Interviewer: What surface of the target does the binder cover?

Designer: A patch of loops and neighbouring helices on a DHHA1 domain-containing protein from Chloroflexota, mixing hydrophobic side chains, charged groups and exposed backbone. The structures and outcomes here are all computed, with each verdict coming from a modelled interface and none from a measurement.

Interviewer: The target sequence, possibly one domain of the protein, is: MKHFSIGARDYQKWNGRLIWTTLSLEDRHKIGYPGRDDADLVNVLSSVEDMDVCVIFIEQSDGTVKVSWRAKLGFDVSAVAIQFEGGGHKPAAGATIQGQLDSVKEDVLKATRKLL

The starting binder, an antibody Fv, is: VH: EVKLEESGGGLVQPGGSMKLSCVASRFNFSTSTMNWVRQSPEKGLEWVAQIESKAYNYATHYAESVKGRFTISRDDSKSSVYLQMNNLRAEDTGIYYCTGPEFLNWGQGTLVTVSA VL: DIVMTQAAPSVPVTPGESVSISCRSSKSLLDDYGYNELYWFLQRPGQSPQLLIYRASDRLSGVPDRFSGSGSGTAFTLRISRVEAEDVGVYYCMQGYEAPYTFGAGTKLELK

Structure prediction before any mutation:
């Protein structure tokens, strides 16, 4: 099992049901994370007990943010991803969103909370 | 906690019409795909129809046995899904269940009897 | 349409025994994301079906750990260890791979 290695910044919660984490460009350089693939991080976060939906935000050097969602049964994260011109399946979806990390995070989390 | 309550079943003559209703509570209905599934001794459990959420432009899908005769619809403001059944036949007799996404939540069912 | 076959219409069991219920599909249920879209339901007498196992092997929260699902592609098994009286009822498999979603005919678990 692989771990997100930047220590105490593993994730944040809302209402005990939504968790998320961000990986800024600075975070990626610090930990030597050369890939743009978020699969390992999402798998780790999705294993957190009592989570219904999780979201990963990965800042890209081209001014976009790669967003990945995962959900437990009964929540359709692809319905949220579609709103941001992304897609996927009910348990797993993604989008690449133009904007600053904090702004994208705010917009995505607002839309994602509506699933809960 | 989630509750799905079907209504509208009863006795109807062959060729007749009937409209079933299902009201959801404690549920993010507007982001959820909804289904009707029926059960009879002769055919067991049989998926009948599905209506997707607004994110999928409310797309509908039907079992071949009911296509052209049944219409699924929803009203997100009332957290309700409906099944309009026309030109009913004896083989449509059964218990009709409303289900949530991925068949996680089921109502108690409403009995439809098509008999002369 | 994908045909779901449960070869055994009933399985007699003594409480405390372990049993397995089989389900086969006419087409692979493995999707592009690596999920087997196979679902197991229990319908107890007088009740609506209730979901036990989703995506072949994932146990729904609140379902006892004596229930486990396995299999891939076209062949699936529900195993119930240490059967209890409350486990009696009809077990259905269902494919969620593509519409029309289809159910097996059911396997009735009966106490001897």
């Amino acid at each position: 099992m692989k771990h997100f290695s930047i220590g105490a910044r593993d994730y944040q919660k809302w209402n005990g049901r939504l968790i998320w984490t961000t990986l800024s460009l600075e975070d990626r350089h610090k930990i030597g994370y050369p890939g743009r693939d978020d699969a390992d991080l999402v798998n780790v976060l999705s294993s957190v007990e009592d989570m219904d939906v999780c979201v990963i935000f990965i800042e890209q050097s081209d001014g976009t943010v790669k967003v990945s969602w995962r959900a437990k049964l009964g929540f359709d994260v692809s319905a949220v991803a579609i709103q941001f011109e992304g897609g996927g399946h009910k348990p797993a979806a993604g989008a690449t969103i133009q904007g600053q990390l904090d702004s994208v995070k705010e917009d995505v989390l607002k839309a994602t909370r509506k699933l809960l | 906690e989630v509750k799905l309550e079907e209504s509208g079943g009863g006795l109807v003559q062959p060729g007749g019409s009937m409209k079933l209703s299902c009201v959801a509570s404690r549920f993010n209905f507007s982001t959820s795909t909804m289904n009707w599934v029926r059960q009879s001794p002769e055919k067991g459990l049989e998926w009948v129809a599905q209506i997707e959420s607004k994110a999928y432009n409310y797309a509908t899908h039907y079992a071949e046995s009911v296509k052209g005769r049944f219409t699924i619809s929803r009203d997100d403001s009332k957290s309700s899904v409906y099944l309009q059944m026309n030109n009913l036949r004896a083989e449509d007799t059964g218990i009709y269940y409303c289900t949530g996404p991925e068949f996680l939540n089921w109502g108690q069912g409403t009995l439809v009897t098509v008999s002369a | 349409d994908i045909v779901m076959t449960q070869a055994a219409p009933s399985v007699p069991v003594t409480p405390g025994e372990s049993v397995s219920i089989s389900c086969r599909s006419s087409k692979s249920l493995l999707d592009d994301y690596g999920y087997n879209e196979l679902y197991w339901f229990l319908q107890r007498p007088g009740q609506s079906p209730q979901l036990l196992i989703y995506r072949a092997s994932d146990r729904l929260s609140g379902v006892p750990d004596r229930f486990s699902g396995s299999g891939s592609g076209t062949a699936f098994t529900l195993r119930i260890s240490r059967v209890e009286a409350e486990d009696v009822g009809v077990y259905y498999c269902m494919q969620g791979y593509e519409a029309p979603y289809t159910f097996g005919a059911g396997t009735k678990l009966e106490l001897k």

How do they meet?

Designer: I call the binder's heavy chain HC and its light chain LC, and number each sequentially. HC CDR3 lies against target Leu73, Gly74 and Lys90. HC CDR2 covers target Asp76, Ser78, Ala79 and Ile82, while HC CDR1 reaches target Leu115 and Leu116. The LC meets target Leu73, His89 and Pro91. Each round starts from the template, the best design so far, and is compared with it.

Interviewer: What does LC Y54G, in the framework beside CDR2, do?

Designer: It is predicted to strengthen binding, and becomes the template. LC Tyr54 packs against target Leu73, whereas glycine hardly reaches it, and LC Arg55 now picks up that leucine. Removing the ring may let the neighbouring loop settle closer to the target.

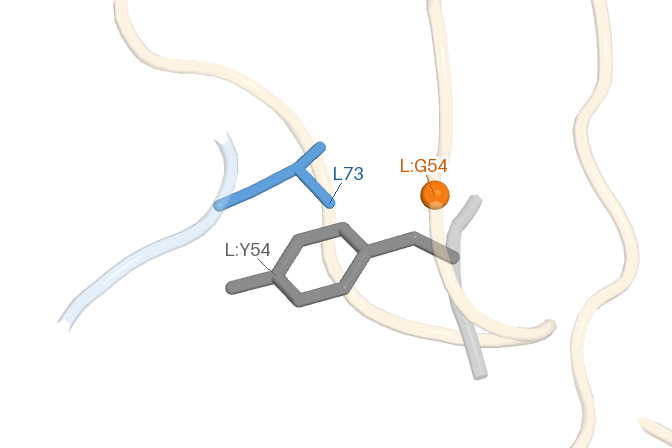
LC Y54G beside target Leu73, with the old side chain in gray, the new one in orange and target residues in blue. Each close-up shows one of several predicted models, with close polar atoms joined by dashes; a bond that most other predictions lack is treated as absent in the text.

Interviewer: And HC T31Y + LC R55G, in HC CDR1 and LC CDR2?

Designer: The pair is predicted to weaken binding sharply, so the template stays. HC Thr31 rests on target Lys114 and Leu115, and LC Arg55 on target Leu73 and Pro91. After the changes, the model cannot place the binder reliably. A bulky tyrosine might crowd one site and glycine might empty the other, but this round cannot separate them.

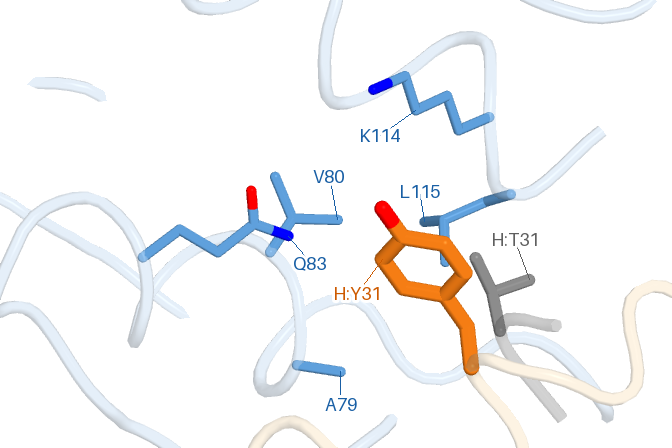
HC T31Y with target Ala79, Val80, Gln83, Lys114 and Leu115.

Interviewer: What about HC P101I, in CDR3?

Designer: Predicted binding strengthens, and the change is carried forward. The proline touches target Gly74. Isoleucine keeps that contact and extends to target Phe75, Asp76 and Lys90, so its branched hydrocarbon probably fills space that proline leaves open. Elsewhere, LC Tyr33 gains a hydrogen bond to the backbone of target Gly88 and LC Asp58 meets target Leu73, while HC Asn28 loses its packing on target Lys114.

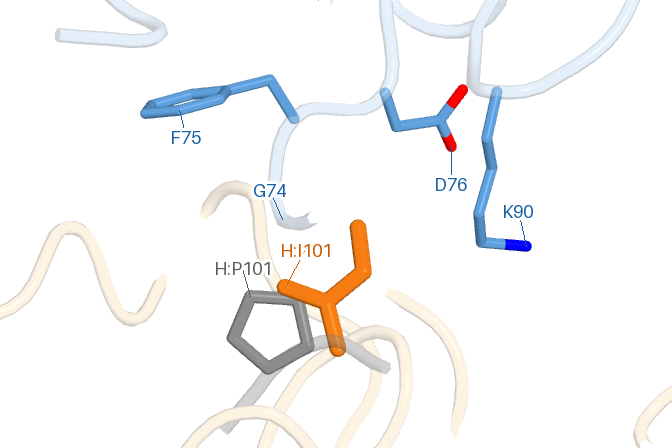
HC P101I with target Gly74, Phe75, Asp76 and Lys90.

Interviewer: How does LC R55S fare?

Designer: It is predicted to weaken binding greatly, and is dropped. In this template LC Arg55 lies against target Pro91, and with serine no dependable pose emerges. Arginine has a long hydrocarbon stem and a flat tip, both useful for packing, and I infer that serine is too short to replace them. The earlier glycine fits that reading, although HC T31Y accompanied it.

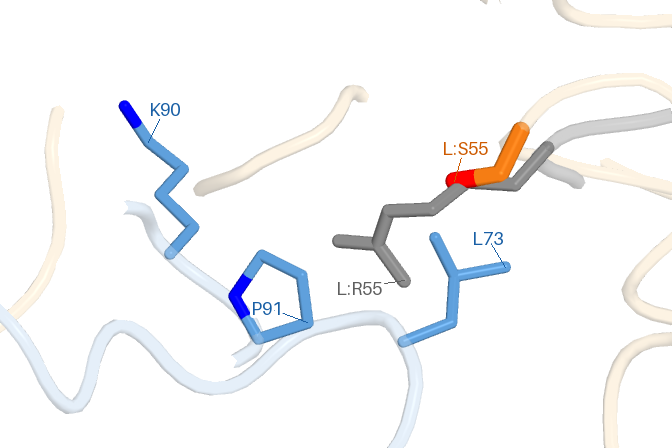
LC R55S with target Leu73, Lys90 and Pro91.

Interviewer: What happens with LC Y39F, in CDR1?

Designer: Predicted binding is essentially unchanged, and the template keeps tyrosine. Either ring only grazes target Leu73. The hydroxyl that distinguishes them seems to contribute little here.

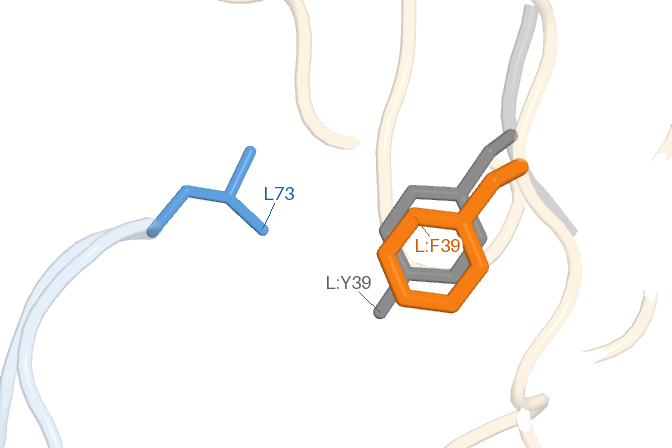
LC Y39F near target Leu73.

Interviewer: And HC T33Y, in the other chain's CDR1?

Designer: That is predicted to weaken binding, so threonine stays. HC Thr33 has no consistent contact, while tyrosine reaches target Lys90. HC Glu102 also gains packing on target Leu73, LC Tyr33 meets target Ala92, and LC Arg55 hydrogen-bonds to the backbone of target Ala71. However, HC Asn28 stops packing on target Leu116, and LC Tyr33 loses its bond to target Gly88. The ring may shift the binder at a cost that the new contacts do not repay.

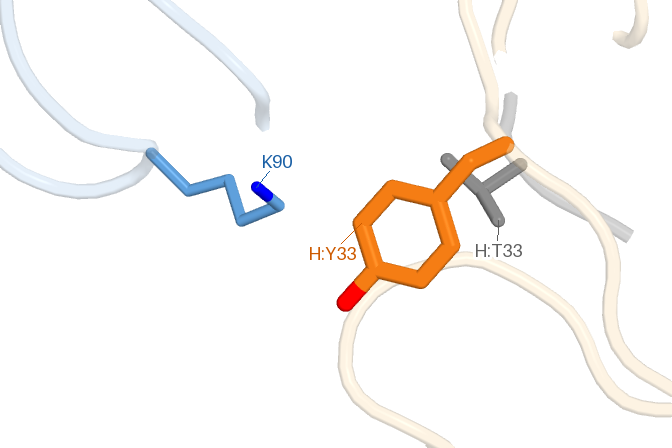
HC T33Y with target Lys90.

Interviewer: What does HC N28G do in that same loop?

Designer: It leaves predicted binding about level, and is not adopted. The asparagine packs on target Leu115 and Leu116 and hydrogen-bonds to their backbone, whereas glycine just brushes target Lys114 and Leu115. LC Tyr33 also loses its hold on target Gly88. These contacts look useful on inspection, but the outcome suggests they are dispensable.

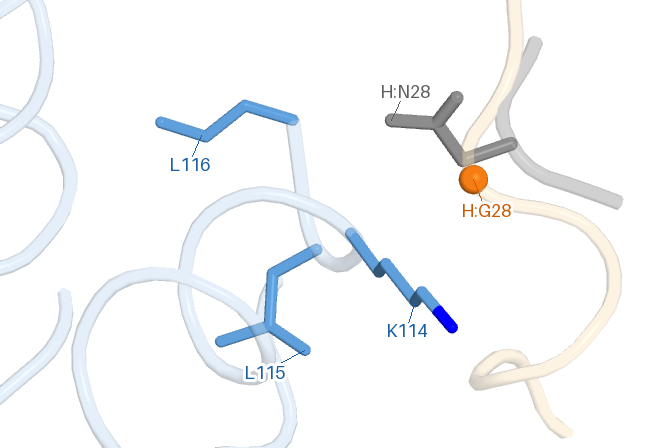
HC N28G with target Lys114, Leu115 and Leu116.

Interviewer: What if LC G54Y restores the starting tyrosine?

Designer: Binding is predicted to weaken, and glycine remains. The ring packs on target Leu73 again, as does HC Glu102, but LC Asp58 loses that leucine and HC Asn28 loses packing on target Leu116. Direct contact from this position may interfere with how its neighbours fit.

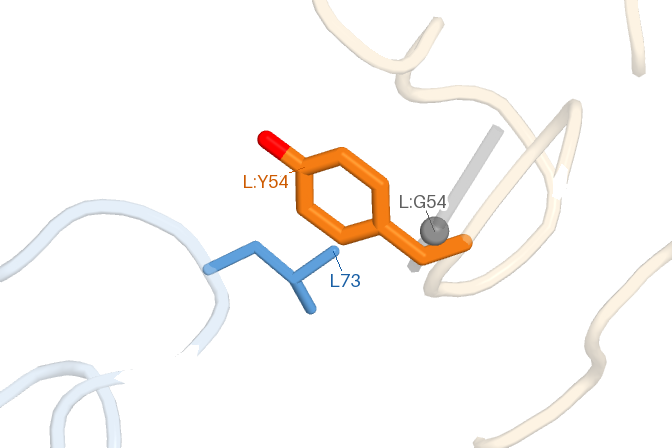
LC G54Y beside target Leu73.

Interviewer: How about LC Y33M, in CDR1?

Designer: The prediction shows no real difference, so the template stands. Tyrosine packs on target Gly88 and His89 and hydrogen-bonds to the Gly88 backbone. Methionine keeps only the His89 packing, while neighbouring LC Asp32 gains a hydrogen bond to that histidine. The gain and loss may roughly cancel.

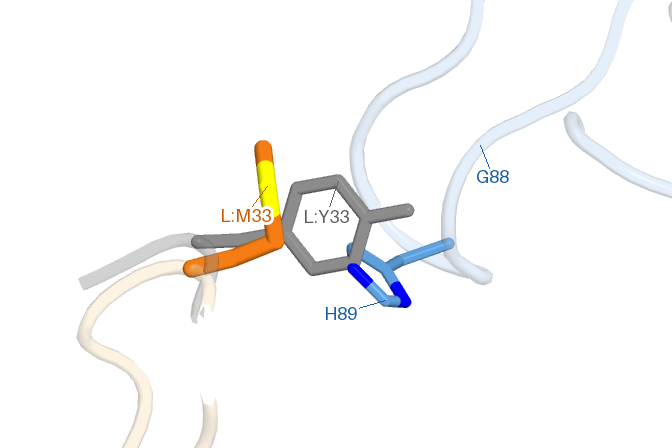
LC Y33M with target Gly88 and His89.

Interviewer: And LC Y33I, at the same position?

Designer: Isoleucine is predicted to strengthen binding, and joins the template. It too gives up target Gly88, keeps the packing on target His89 and lets LC Asp32 hydrogen-bond to the histidine. HC Asn28 loses packing on target Leu116. The local contacts match methionine's, so they do not explain the advantage. Perhaps a compact, less flexible side chain holds the loop more steadily.

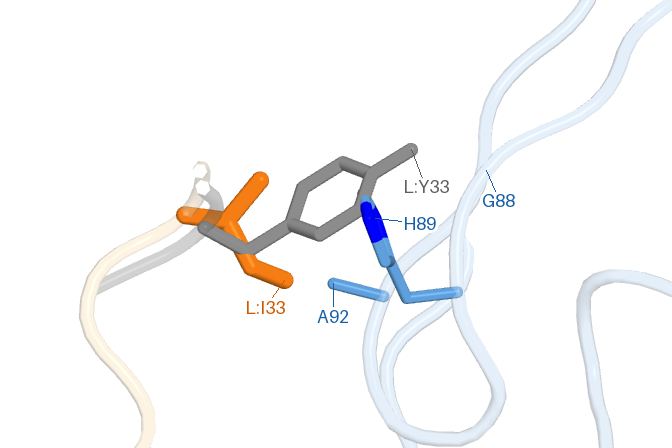
LC Y33I with target Gly88, His89 and Ala92.

Interviewer: What comes of HC Y56R + I101V, in CDR2 and CDR3?

Designer: Together they are predicted to weaken binding, and neither is kept. HC Tyr56 hydrogen-bonds to target Asp76 and Ser78 and packs on Asp76, Ala79 and Ile82. Arginine forms a salt bridge with Asp76 and retains the Ser78 bond and Ile82 contact, but loses the other packing. The smaller HC Val101 keeps target Gly74 and Lys90 while losing Phe75 and Asp76. HC Asn28 regains target Lys114. Reduced packing could outweigh the salt bridge, though I cannot assign the loss to either change.

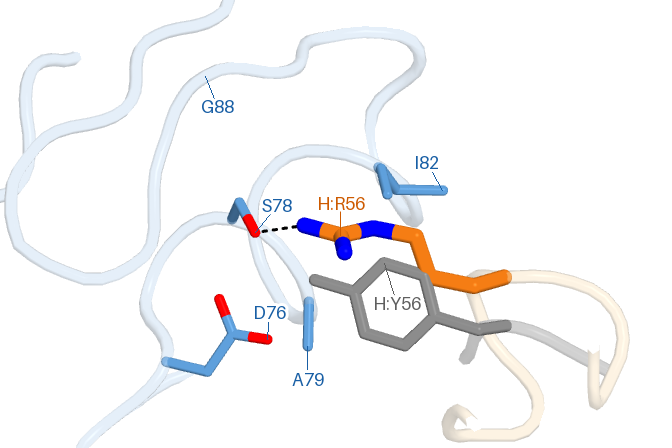
HC Y56R with target Asp76, Ser78, Ala79, Ile82 and Gly88.

Interviewer: What does LC G54Y do now that the template has LC Ile33?

Designer: Once more the prediction is weaker binding, so glycine stays. Tyrosine restores direct packing on target Leu73, and this time LC Arg55 loses the leucine. That supports the idea that the ring competes with nearby binder residues.

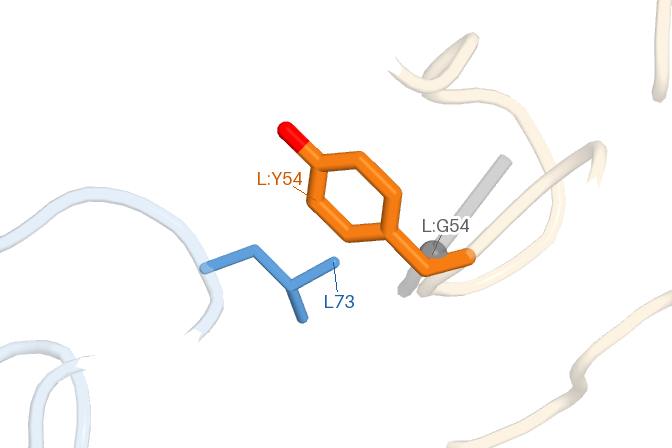
LC G54Y with target Leu73.

Interviewer: And HC Y56T by itself?

Designer: It is predicted to weaken binding, and is set aside. The tyrosine's hydrogen bonds to target Asp76 and Ser78 disappear, along with its packing on Asp76 and Ala79, leaving threonine only a faint touch on target Ile82. Threonine also has a hydroxyl, but this site appears to need the ring's reach and broad face.

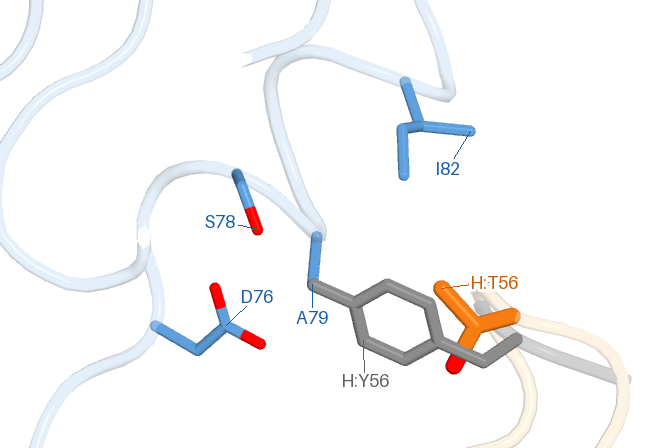
HC Y56T with target Asp76, Ser78, Ala79 and Ile82.

Interviewer: What about LC G54Q?

Designer: Predicted binding weakens drastically, and the template is retained. Glycine sits at the fringe of target Leu73, while glutamine yields no trustworthy arrangement of the complex. It is smaller than tyrosine yet fares worse, so bulk cannot be the whole explanation. Possibly both side chains intrude, and tyrosine partly compensates by packing on the leucine, which a polar amide would do poorly.

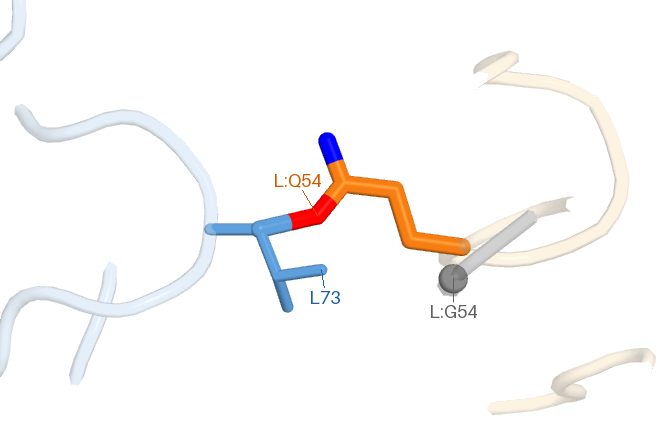
LC G54Q near target Leu73.

Interviewer: How does HC E102D + L104I turn out, in CDR3?

Designer: The pair is predicted to strengthen binding, and both changes enter the template. HC Glu102 hydrogen-bonds to the backbone of target Gly74 and packs on target Lys90. The shorter aspartate keeps the bond and trades Lys90 for target Leu73. HC Leu104 only skims target Leu73 and Gly74, whereas isoleucine packs against Leu73. A closer fit around that leucine is a plausible reason, but neither change can be credited alone.

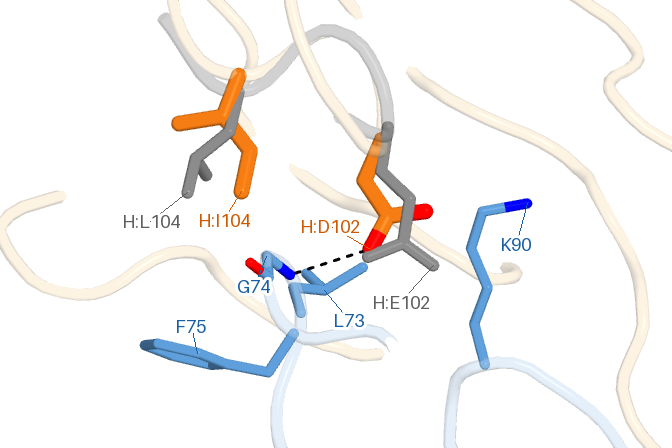
HC E102D + L104I with target Leu73, Gly74, Phe75 and Lys90.

Interviewer: Which design is best overall?

Designer: The one carrying HC P101I + E102D + L104I and LC Y33I + Y54G. It is predicted to bind far more strongly than the start, with moderate confidence in the modelled interface. Its sequence is: VH: EVKLEESGGGLVQPGGSMKLSCVASRFNFSTSTMNWVRQSPEKGLEWVAQIESKAYNYATHYAESVKGRFTISRDDSKSSVYLQMNNLRAEDTGIYYCTGIDFINWGQGTLVTVSA VL: DIVMTQAAPSVPVTPGESVSISCRSSKSLLDDIGYNELYWFLQRPGQSPQLLIGRASDRLSGVPDRFSGSGSGTAFTLRISRVEAEDVGVYYCMQGYEAPYTFGAGTKLELK

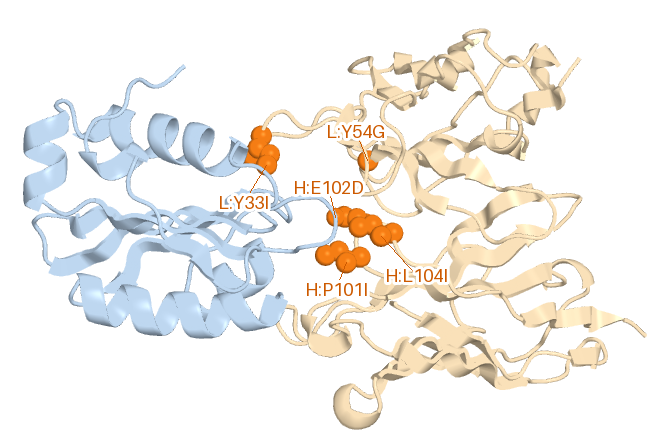
The whole final complex, with the target in pale blue, the binder in pale orange and side chains that differ from the start as orange spheres.

Interviewer: So what does this target want from a binder?

Designer: The predictions favor close packing along the target loop from Leu73 to Asp76. That means branched, hydrophobic isoleucine at HC 101 and, as a pair, a short aspartate at HC 102 bonding to the Gly74 backbone with isoleucine at HC 104. They favor glycine at LC 54, apparently leaving room for a long arginine at LC 55 to span target Leu73 and Pro91. Tyrosine at HC 56 supplies both a ring and hydrogen bonding for target Asp76 through Ile82, and isoleucine at LC 33 suits target His89, with LC Asp32 bonding alongside.

HC 28 and LC 39 tolerate the changes tried. The predictions argue against tyrosine or glutamine at LC 54, a short side chain at LC 55 or HC 56, and a bulky ring at HC 33, even where the replacement adds a contact of its own.